# A nanobody against a Spo0A homolog

The nanobody covered a patch of Stage 0 sporulation protein A homolog made of one helix, the loop and strand that follow it, and part of a second helix. This surface offered hydrophobic side chains, accessible backbone and several charges. All structures and binding effects described here, however believable, were computed rather than measured.

Target sequence: MKKRIMVVDDDKITLKMCKFILEKQDHEVVTAESGKRCLEFLREPSNPRIDCILLDIEMPLLNGFNTLSSIRQSEKLKDIPVMFLTASATQETVREAIRLGVTSYLRKPFLPKELTDKVAALLGSEA

Starting nanobody: QVQLVESGGGLVQPGRSLRLSCAASGYTLRYYSIAWYRQAPGKQRELVASIFVDGITYYADSVKGRFTISRDNGKNTVYLQMNSLKPEDTAVYYCNVNGGGYWGQGTQVTVSS

Predicted complex (target, then binder):
């Protein structure tokens, strides 16, 4: 089933790789290079709805935690599934992500099948 | 909103086991990431374990190797198997969706000689 997936990461290589992998699964992919750009997209009424968000937590300045917190505080956006992308899944990082309402996480680096399998689980595409 | 009910608590001796259950009314739990928390008297509620929608699990260091979180989609239930219980595990245990703000009454676990 075709879905619209947002990928948020300041690393352009990661954005291009995720876009390529997910578009091969017949998904539409929207990319953002920062949490600020992500939130601007989500808050613009004329933009299409996003079915799930893949969110890098190691972005500069404000990290993915602040972006997730902003999403969860919005009545309009709070239910969007969010998967963190992270090079480091320390106990503290995962605990804070759980507290903030993360839906899942995927450790970098990842294989294409790992990404597609987790996105499928995140989207709940079995009806 | 998802409403979850905890059960399975009790009074047990150190070294024994209990299994807690987390069940939802009217909702299918396989679509939610679920966490167990606990709160001892005079302490803040702390995260114990979580199971994500894709089956990945998280455990606090204090329970790793002794506790196991699992999901049975056929029974629409999430479990916390607690082995080798210690007095410091004494607390009220709560389950919740990740990031959820609605807390039930929980289930009391008391580990005492």
């Amino acid at each position: 089933m075709k879905k619209r997936i947002m990928v948020v990461d300041d690393d352009k290589i990661t954005l291009k790789m995720c876009k390529f992998i997910l578009e091969k699964q017949d998904h539409e992919v929207v990319t953002a290079e920062s949490g600020k750009r992500c939130l601007e997209f989500l808050r613009e009424p004329s933009n299409p709805r996003i079915d799930c968000i893949l969110l890098d937590i190691e972005m500069p300045l404000l990290n993915g935690f602040n972006t997730l917190s902003s999403i969860r505080q919005s009545e309009k956006l709070k239910d969007i599934p969010v998967m963190f992308l992270t090079a480091s899944a320390t106990q503290e990082t995962v605990r804070e992500a759980i507290r903030l309402g993360v839906t899942s996480y995927l450790r970098k680096p990842f294989l294409p099948k790992e990404l597609t399998d987790k996105v499928a689980a995140l989207l709940g595409s079995e009806a | 909103q998802v409403q979850l009910v905890e059960s399975g608590g009790g009074l047990v001796q150190p070294g024994r086991s209990l299994r807690l259950s987390c069940a939802a009314s009217g909702y299918t739990l396989r679509y939610y990431s679920i966490a167990w928390y606990r709160q001892a008297p005079g302490k803040q509620r702390e995260l114990v374990a979580s199971i994500f929608v894709d089956g990945i699990t998280y455990y606090a260091d204090s329970v790793k190797g002794r506790f196991t979180i699992s999901r049975d989609n056929g029974k629409n239930t999430v479990y916390l198997q607690m082995n080798s219980l210690k007095p410091e595990d004494t607390a009220v245990y709560y389950c919740n969706v990740n990031g959820g703000g609605y807390w039930g009454q929980g289930t009391q676990v008391t580990v005492s000689s």

Residues are numbered sequentially along each chain, not by an antibody scheme. Initially, binder Leu47, Ser50, Phe52, Tyr58 and Asn98 gathered around target Ile98 on the first helix, while the binder's CDR2 loop also reached the strand and second helix. Each trial mutated the best design so far, called the baseline.

## CDR1 and CDR2 along the loop and strand

Ser33→Ala scored far below the starting design. The binder's serine had hydrogen-bonded to the backbone of target Thr103, and the variant had no reliable pose. Alanine lacks only the hydroxyl, so that small polar group probably helped position CDR1.

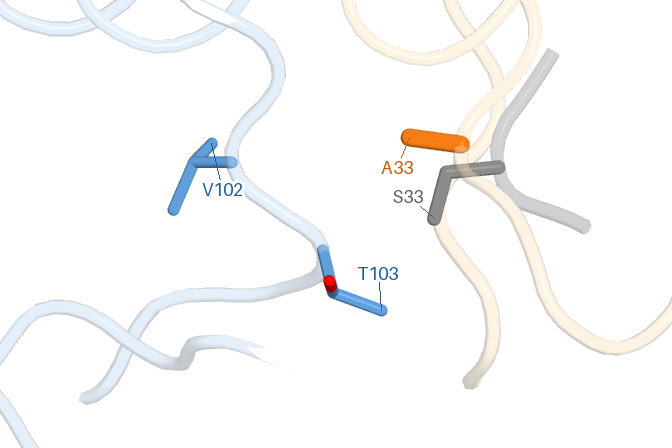
Ser33→Ala beside target Val102 and Thr103, with the old side chain gray, the new one orange and the target's residues blue. In every panel, a dashed line is a polar contact in that particular model; only those that persist from model to model count as bonds in the text.

With Arg30→Tyr/Asp54→Leu, predicted affinity decreased sharply. Binder Arg30 had formed a salt bridge with target Glu126, while binder Asp54 had paired with target Lys118 and hydrogen-bonded to target Ser104. Both charges disappeared and the pose became uncertain, but neither mutation could be blamed alone.

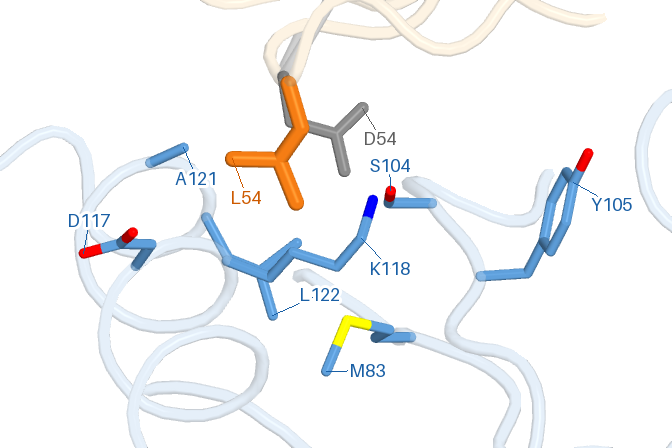
Asp54→Leu overlaid on the baseline pose, near target Ser104, Lys118 and Leu122.

Asp54→Thr/Tyr58→Glu was predicted to weaken binding greatly. Binder Tyr58 had rested against target Gln91, Val94 and Ile98, hydrogen-bonding to the glutamine. No clear pose emerged, perhaps because the pair removed a partnered charge and put a new one beside hydrophobic residues.

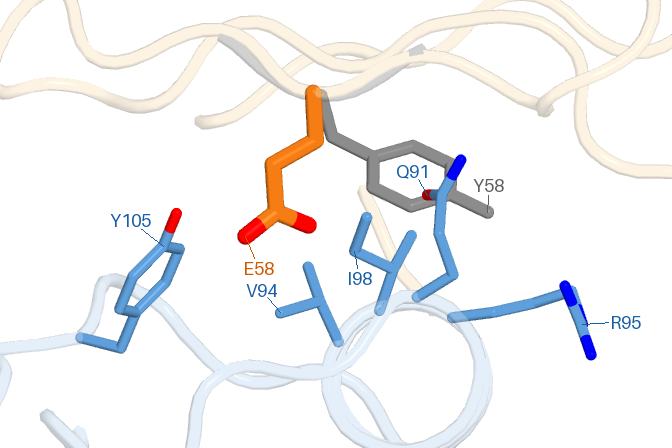
Tyr58→Glu overlaid on the baseline pose, near target Gln91, Val94 and Ile98.

The modelled interface deteriorated badly with Asp54→Val/Ile56→Leu. Binder Ile56 had leaned on target Tyr105, and leucine preserved its hydrophobic character, whereas valine could supply neither of the aspartate's polar interactions. That made valine the likelier cause, though no dependable structure was available to check.

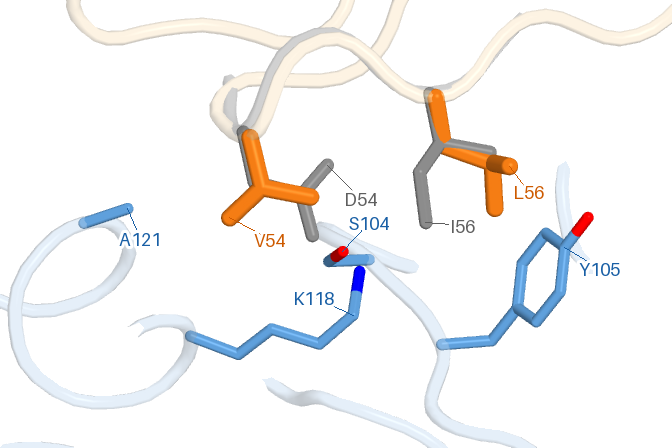
Asp54→Val/Ile56→Leu overlaid on the baseline pose, near target Ser104, Tyr105 and Lys118.

Phe52→Leu was predicted to destabilize the complex severely. The binder's ring had spanned target Ile98, Ser104 and Tyr105, linking helix and strand. The variant could not be placed reliably, suggesting that a smaller, branched hydrophobe could not replace that broad, flat surface.

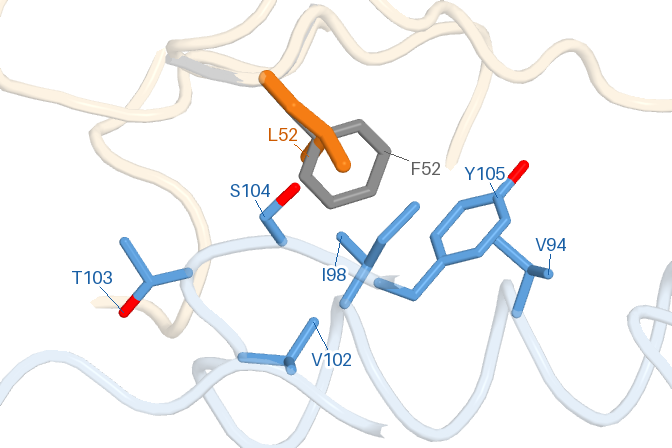
Phe52→Leu overlaid on the baseline pose, near target Ile98, Ser104 and Tyr105.

## The target's first helix and adjoining loop

Arg30→Asn/Asn98→Phe scored far below the baseline, still the starting design. Binder Asn98 had touched target Ile98 and Gly101 and hydrogen-bonded to the backbone of target Val102. A phenyl ring cannot make that bond, nor can asparagine replace arginine in a salt bridge, so either loss might explain the unresolved pose.

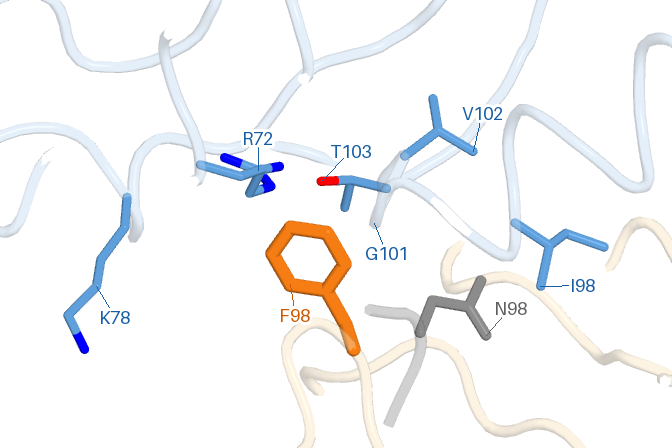
Asn98→Phe overlaid on the baseline pose, near target Ile98, Gly101 and Val102.

With Tyr58→Trp, predicted affinity increased sharply. The binder's tryptophan kept a hydrogen bond to target Gln91 and the packing against Gln91, Val94 and Ile98, and also reached target Arg95. Its larger ring system probably covered the helix more fully while still offering a polar group. This variant became the baseline.

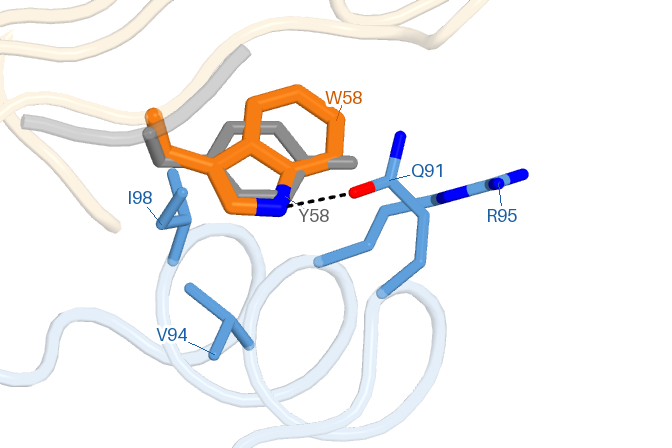
Tyr58→Trp beside target Gln91, Val94, Arg95 and Ile98.

Ser33→Glu/Tyr59→Ala was predicted to weaken binding substantially, and left no trustworthy pose. Binder Tyr59 had bonded to target Gln91 through its own backbone, which alanine could in principle still do. Suspicion therefore fell more on the long, charged glutamate beside target Thr103, although its effect was not isolated.

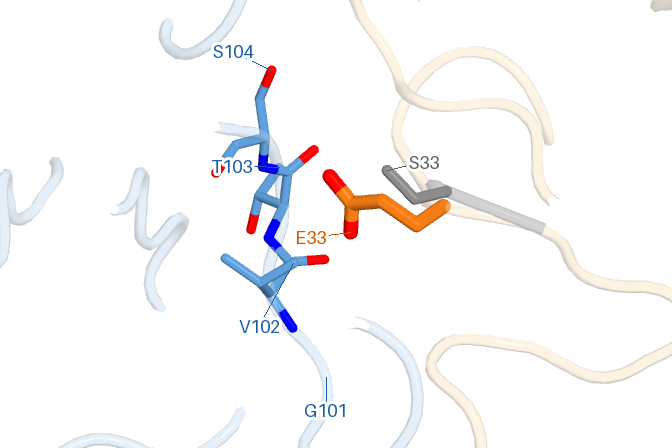
Ser33→Glu overlaid on the baseline pose, near target Val102, Thr103 and Ser104.

## Small side chains facing target Ile98 and Lys118

Under Ser50→Tyr/Asp54→Leu, the modelled interface deteriorated greatly. Binder Ser50 had sat against target Ile98, where a tyrosine may have been too bulky, and leucine again removed the charge facing target Lys118. The binding arrangement became uncertain, and both mutations may have contributed.

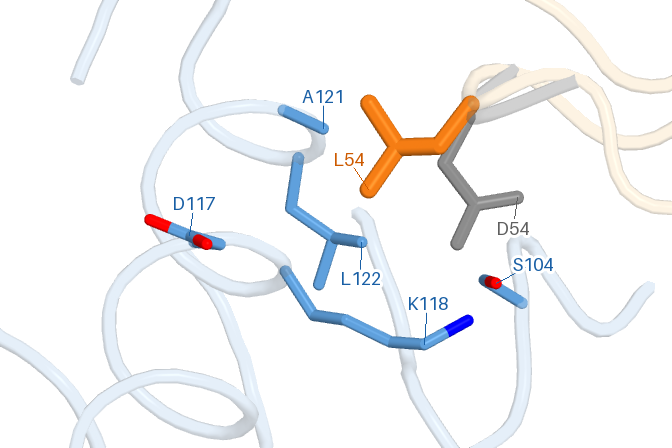
Asp54→Leu overlaid on the baseline pose, near target Ser104, Lys118 and Ala121.

Ser50→Thr scored far below the baseline. Threonine kept the hydroxyl and added just a methyl group, yet the nanobody no longer had a well-defined position. The space beside target Ile98 seemed too tight for a branched side chain.

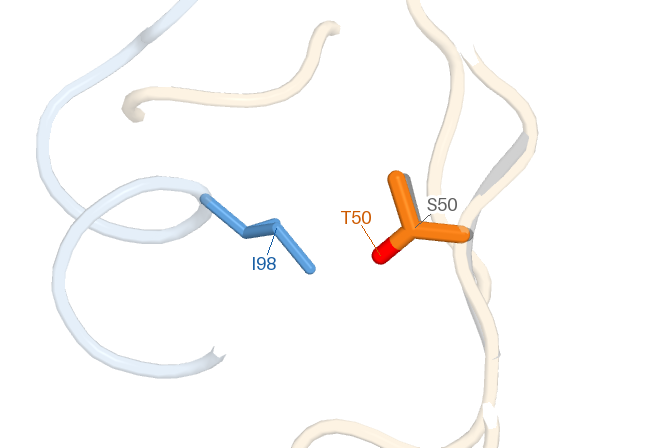
Ser50→Thr overlaid on the baseline pose, near target Ile98.

Predicted affinity decreased steeply with Asp54→Thr alone, which gave no convincing pose. Threonine can form hydrogen bonds, but it is neutral and branches close to the backbone. The result suggested that a carboxylate, able to engage both Ser104 and Lys118 on the target, mattered more than polarity as such.

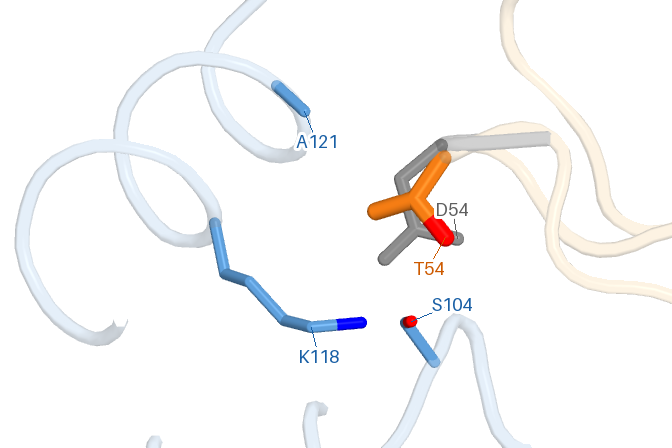
Asp54→Thr overlaid on the baseline pose, near target Ser104, Lys118 and Ala121.

Ala35→Met was predicted to destabilize the complex greatly. Binder Ala35 had only grazed target Ile98, but a light contact need not mean there is room to fill. The methionine variant could not be positioned with confidence, possibly because it crowded neighboring side chains.

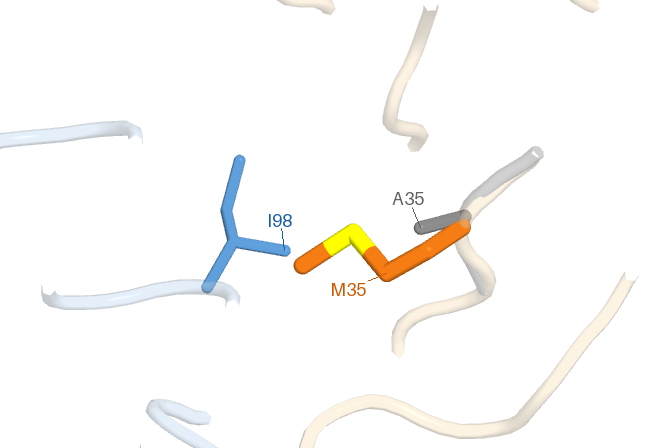
Ala35→Met overlaid on the baseline pose, near target Ile98.

## CDR3 and its neighboring loops

The modelled interface deteriorated severely with Val53→Ile/Gly99→Trp. Binder Val53 had contacted target Thr103, and binder Gly99 had shared a backbone-to-backbone hydrogen bond with target Ile98. Glycine permits close approaches that tryptophan might obstruct, but paired mutations and an uncertain pose left the cause open.

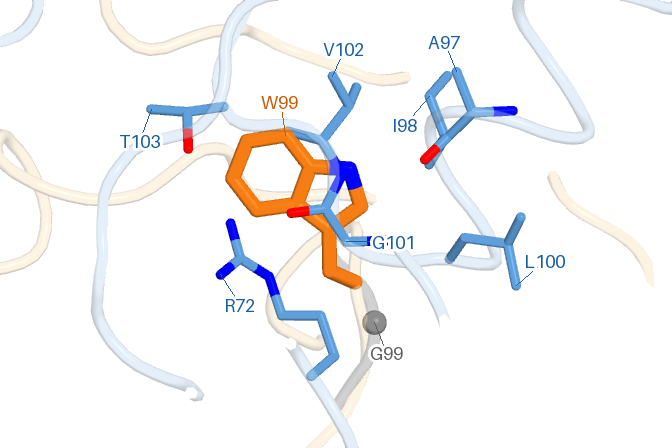
Gly99→Trp overlaid on the baseline pose, near target Ile98, Leu100 and Gly101.

Ile56→Leu/Gly101→Ala was predicted to strengthen binding greatly, and both mutations joined Trp58 in the baseline. Binder Leu56 lay against target Tyr105 as isoleucine had, while binder residue 101 made no consistent target contact before or after.

Elsewhere, binder Asp54 gained packing against target Leu122, and binder Asp61 gained packing and a backbone hydrogen bond with target Gln91. Binder Trp58 lost its hydrogen bond to that glutamine and its contact with target Arg95. The nanobody may have settled differently, but these exchanges did not clearly explain the gain or assign it to either mutation. Leucine's acceptance here did support the earlier suspicion of Asp54→Val.

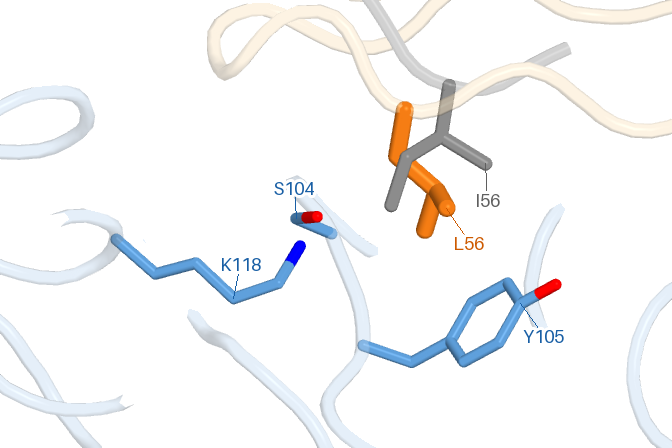
Ile56→Leu beside target Ser104, Tyr105 and Lys118.

Trp58→Tyr/Gly99→Asp scored far below this new baseline and yielded no reliable pose. The reversal shrank the ring covering target Gln91, Val94 and Ile98, undoing an earlier gain. Tyrosine had been compatible with a defined pose at the start, however, so aspartate near the target backbone probably added its own penalty.

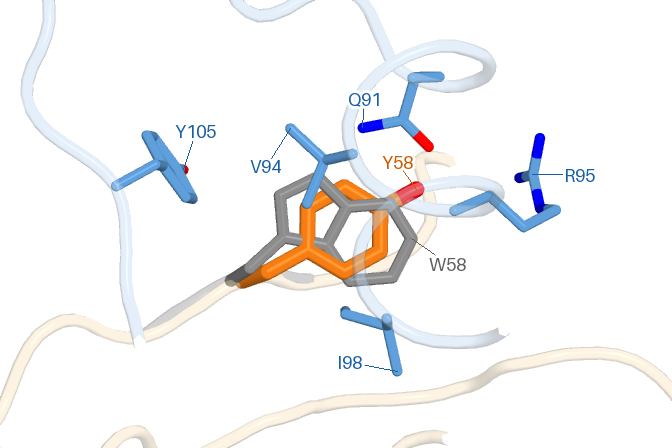
Trp58→Tyr overlaid on the baseline pose, near target Gln91, Val94 and Ile98.

With Ser33→Gly/Gly99→Lys, predicted affinity decreased greatly. The hydrogen bonds to the backbones of target Thr103 and Ile98 vanished. Binder Gly33 merely brushed target Ile98, and binder Lys99 skimmed target Ile98 and Arg99. Farther away, binder Tyr59 and Asp61 lost their hydrogen bonds to target Gln91, suggesting that the disturbance had spread across the interface.

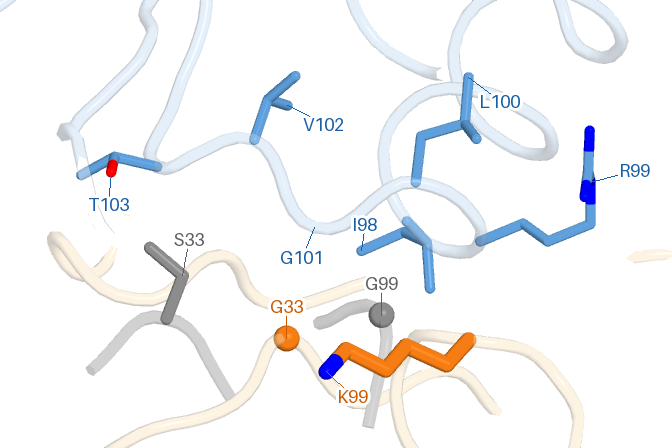
Ser33→Gly/Gly99→Lys beside target Ile98, Arg99 and Thr103.

Phe52→Tyr/Val53→Ala was predicted to weaken binding severely. Tyrosine added a hydroxyl to the ring lying against target Ile98, Ser104 and Tyr105, while alanine trimmed a side chain that had touched target Thr103 and Leu122. Burying a polar group or losing packing could each have been costly, and the pose was too uncertain to distinguish them.

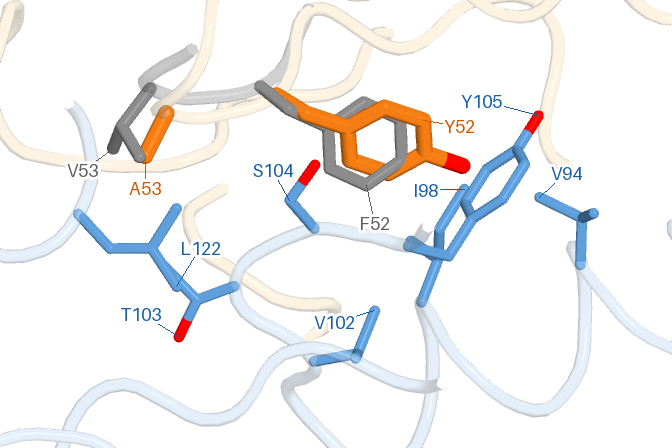
Phe52→Tyr/Val53→Ala overlaid on the baseline pose, near target Ile98, Thr103, Tyr105 and Leu122.

## The interface as a whole

The best design carried Ile56→Leu/Tyr58→Trp/Gly101→Ala. It scored far above the starting nanobody and had a confidently predicted interface.

Final nanobody: QVQLVESGGGLVQPGRSLRLSCAASGYTLRYYSIAWYRQAPGKQRELVASIFVDGLTWYADSVKGRFTISRDNGKNTVYLQMNSLKPEDTAVYYCNVNGGAYWGQGTQVTVSS

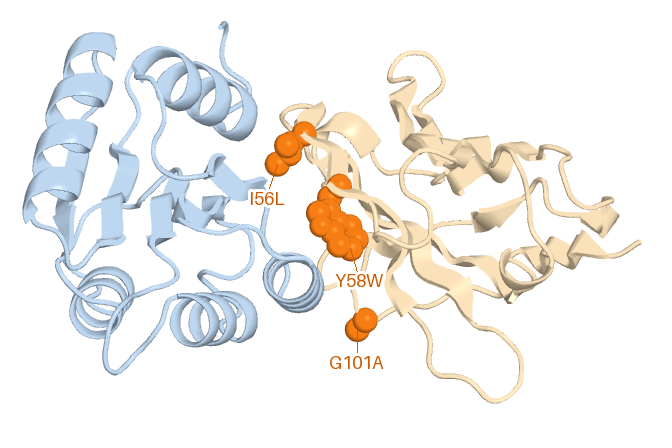
The final complex, with the target pale blue, the binder pale orange and side chains that differ from the start as orange spheres.

The predictions favor a binder that surrounds target Ile98 and continues its hydrophobic cover onto the strand. On the binder, that means tryptophan at 58 and Leu47 against the first helix, phenylalanine at 52 bridging to the strand, and leucine at 56 against target Tyr105. That leucine was favored only together with alanine at binder position 101.

They also favor keeping specific polar contacts: binder Asp54 for target Ser104 and Lys118, binder Ser33 for the backbone of target Thr103, and probably binder Gly99 for the backbone of target Ile98, though that glycine was never mutated alone. The changes to avoid are neutralizing binder position 54, removing the hydroxyl at 33 or the ring at 52, and adding bulk at 35, 50 or, less certainly, 99.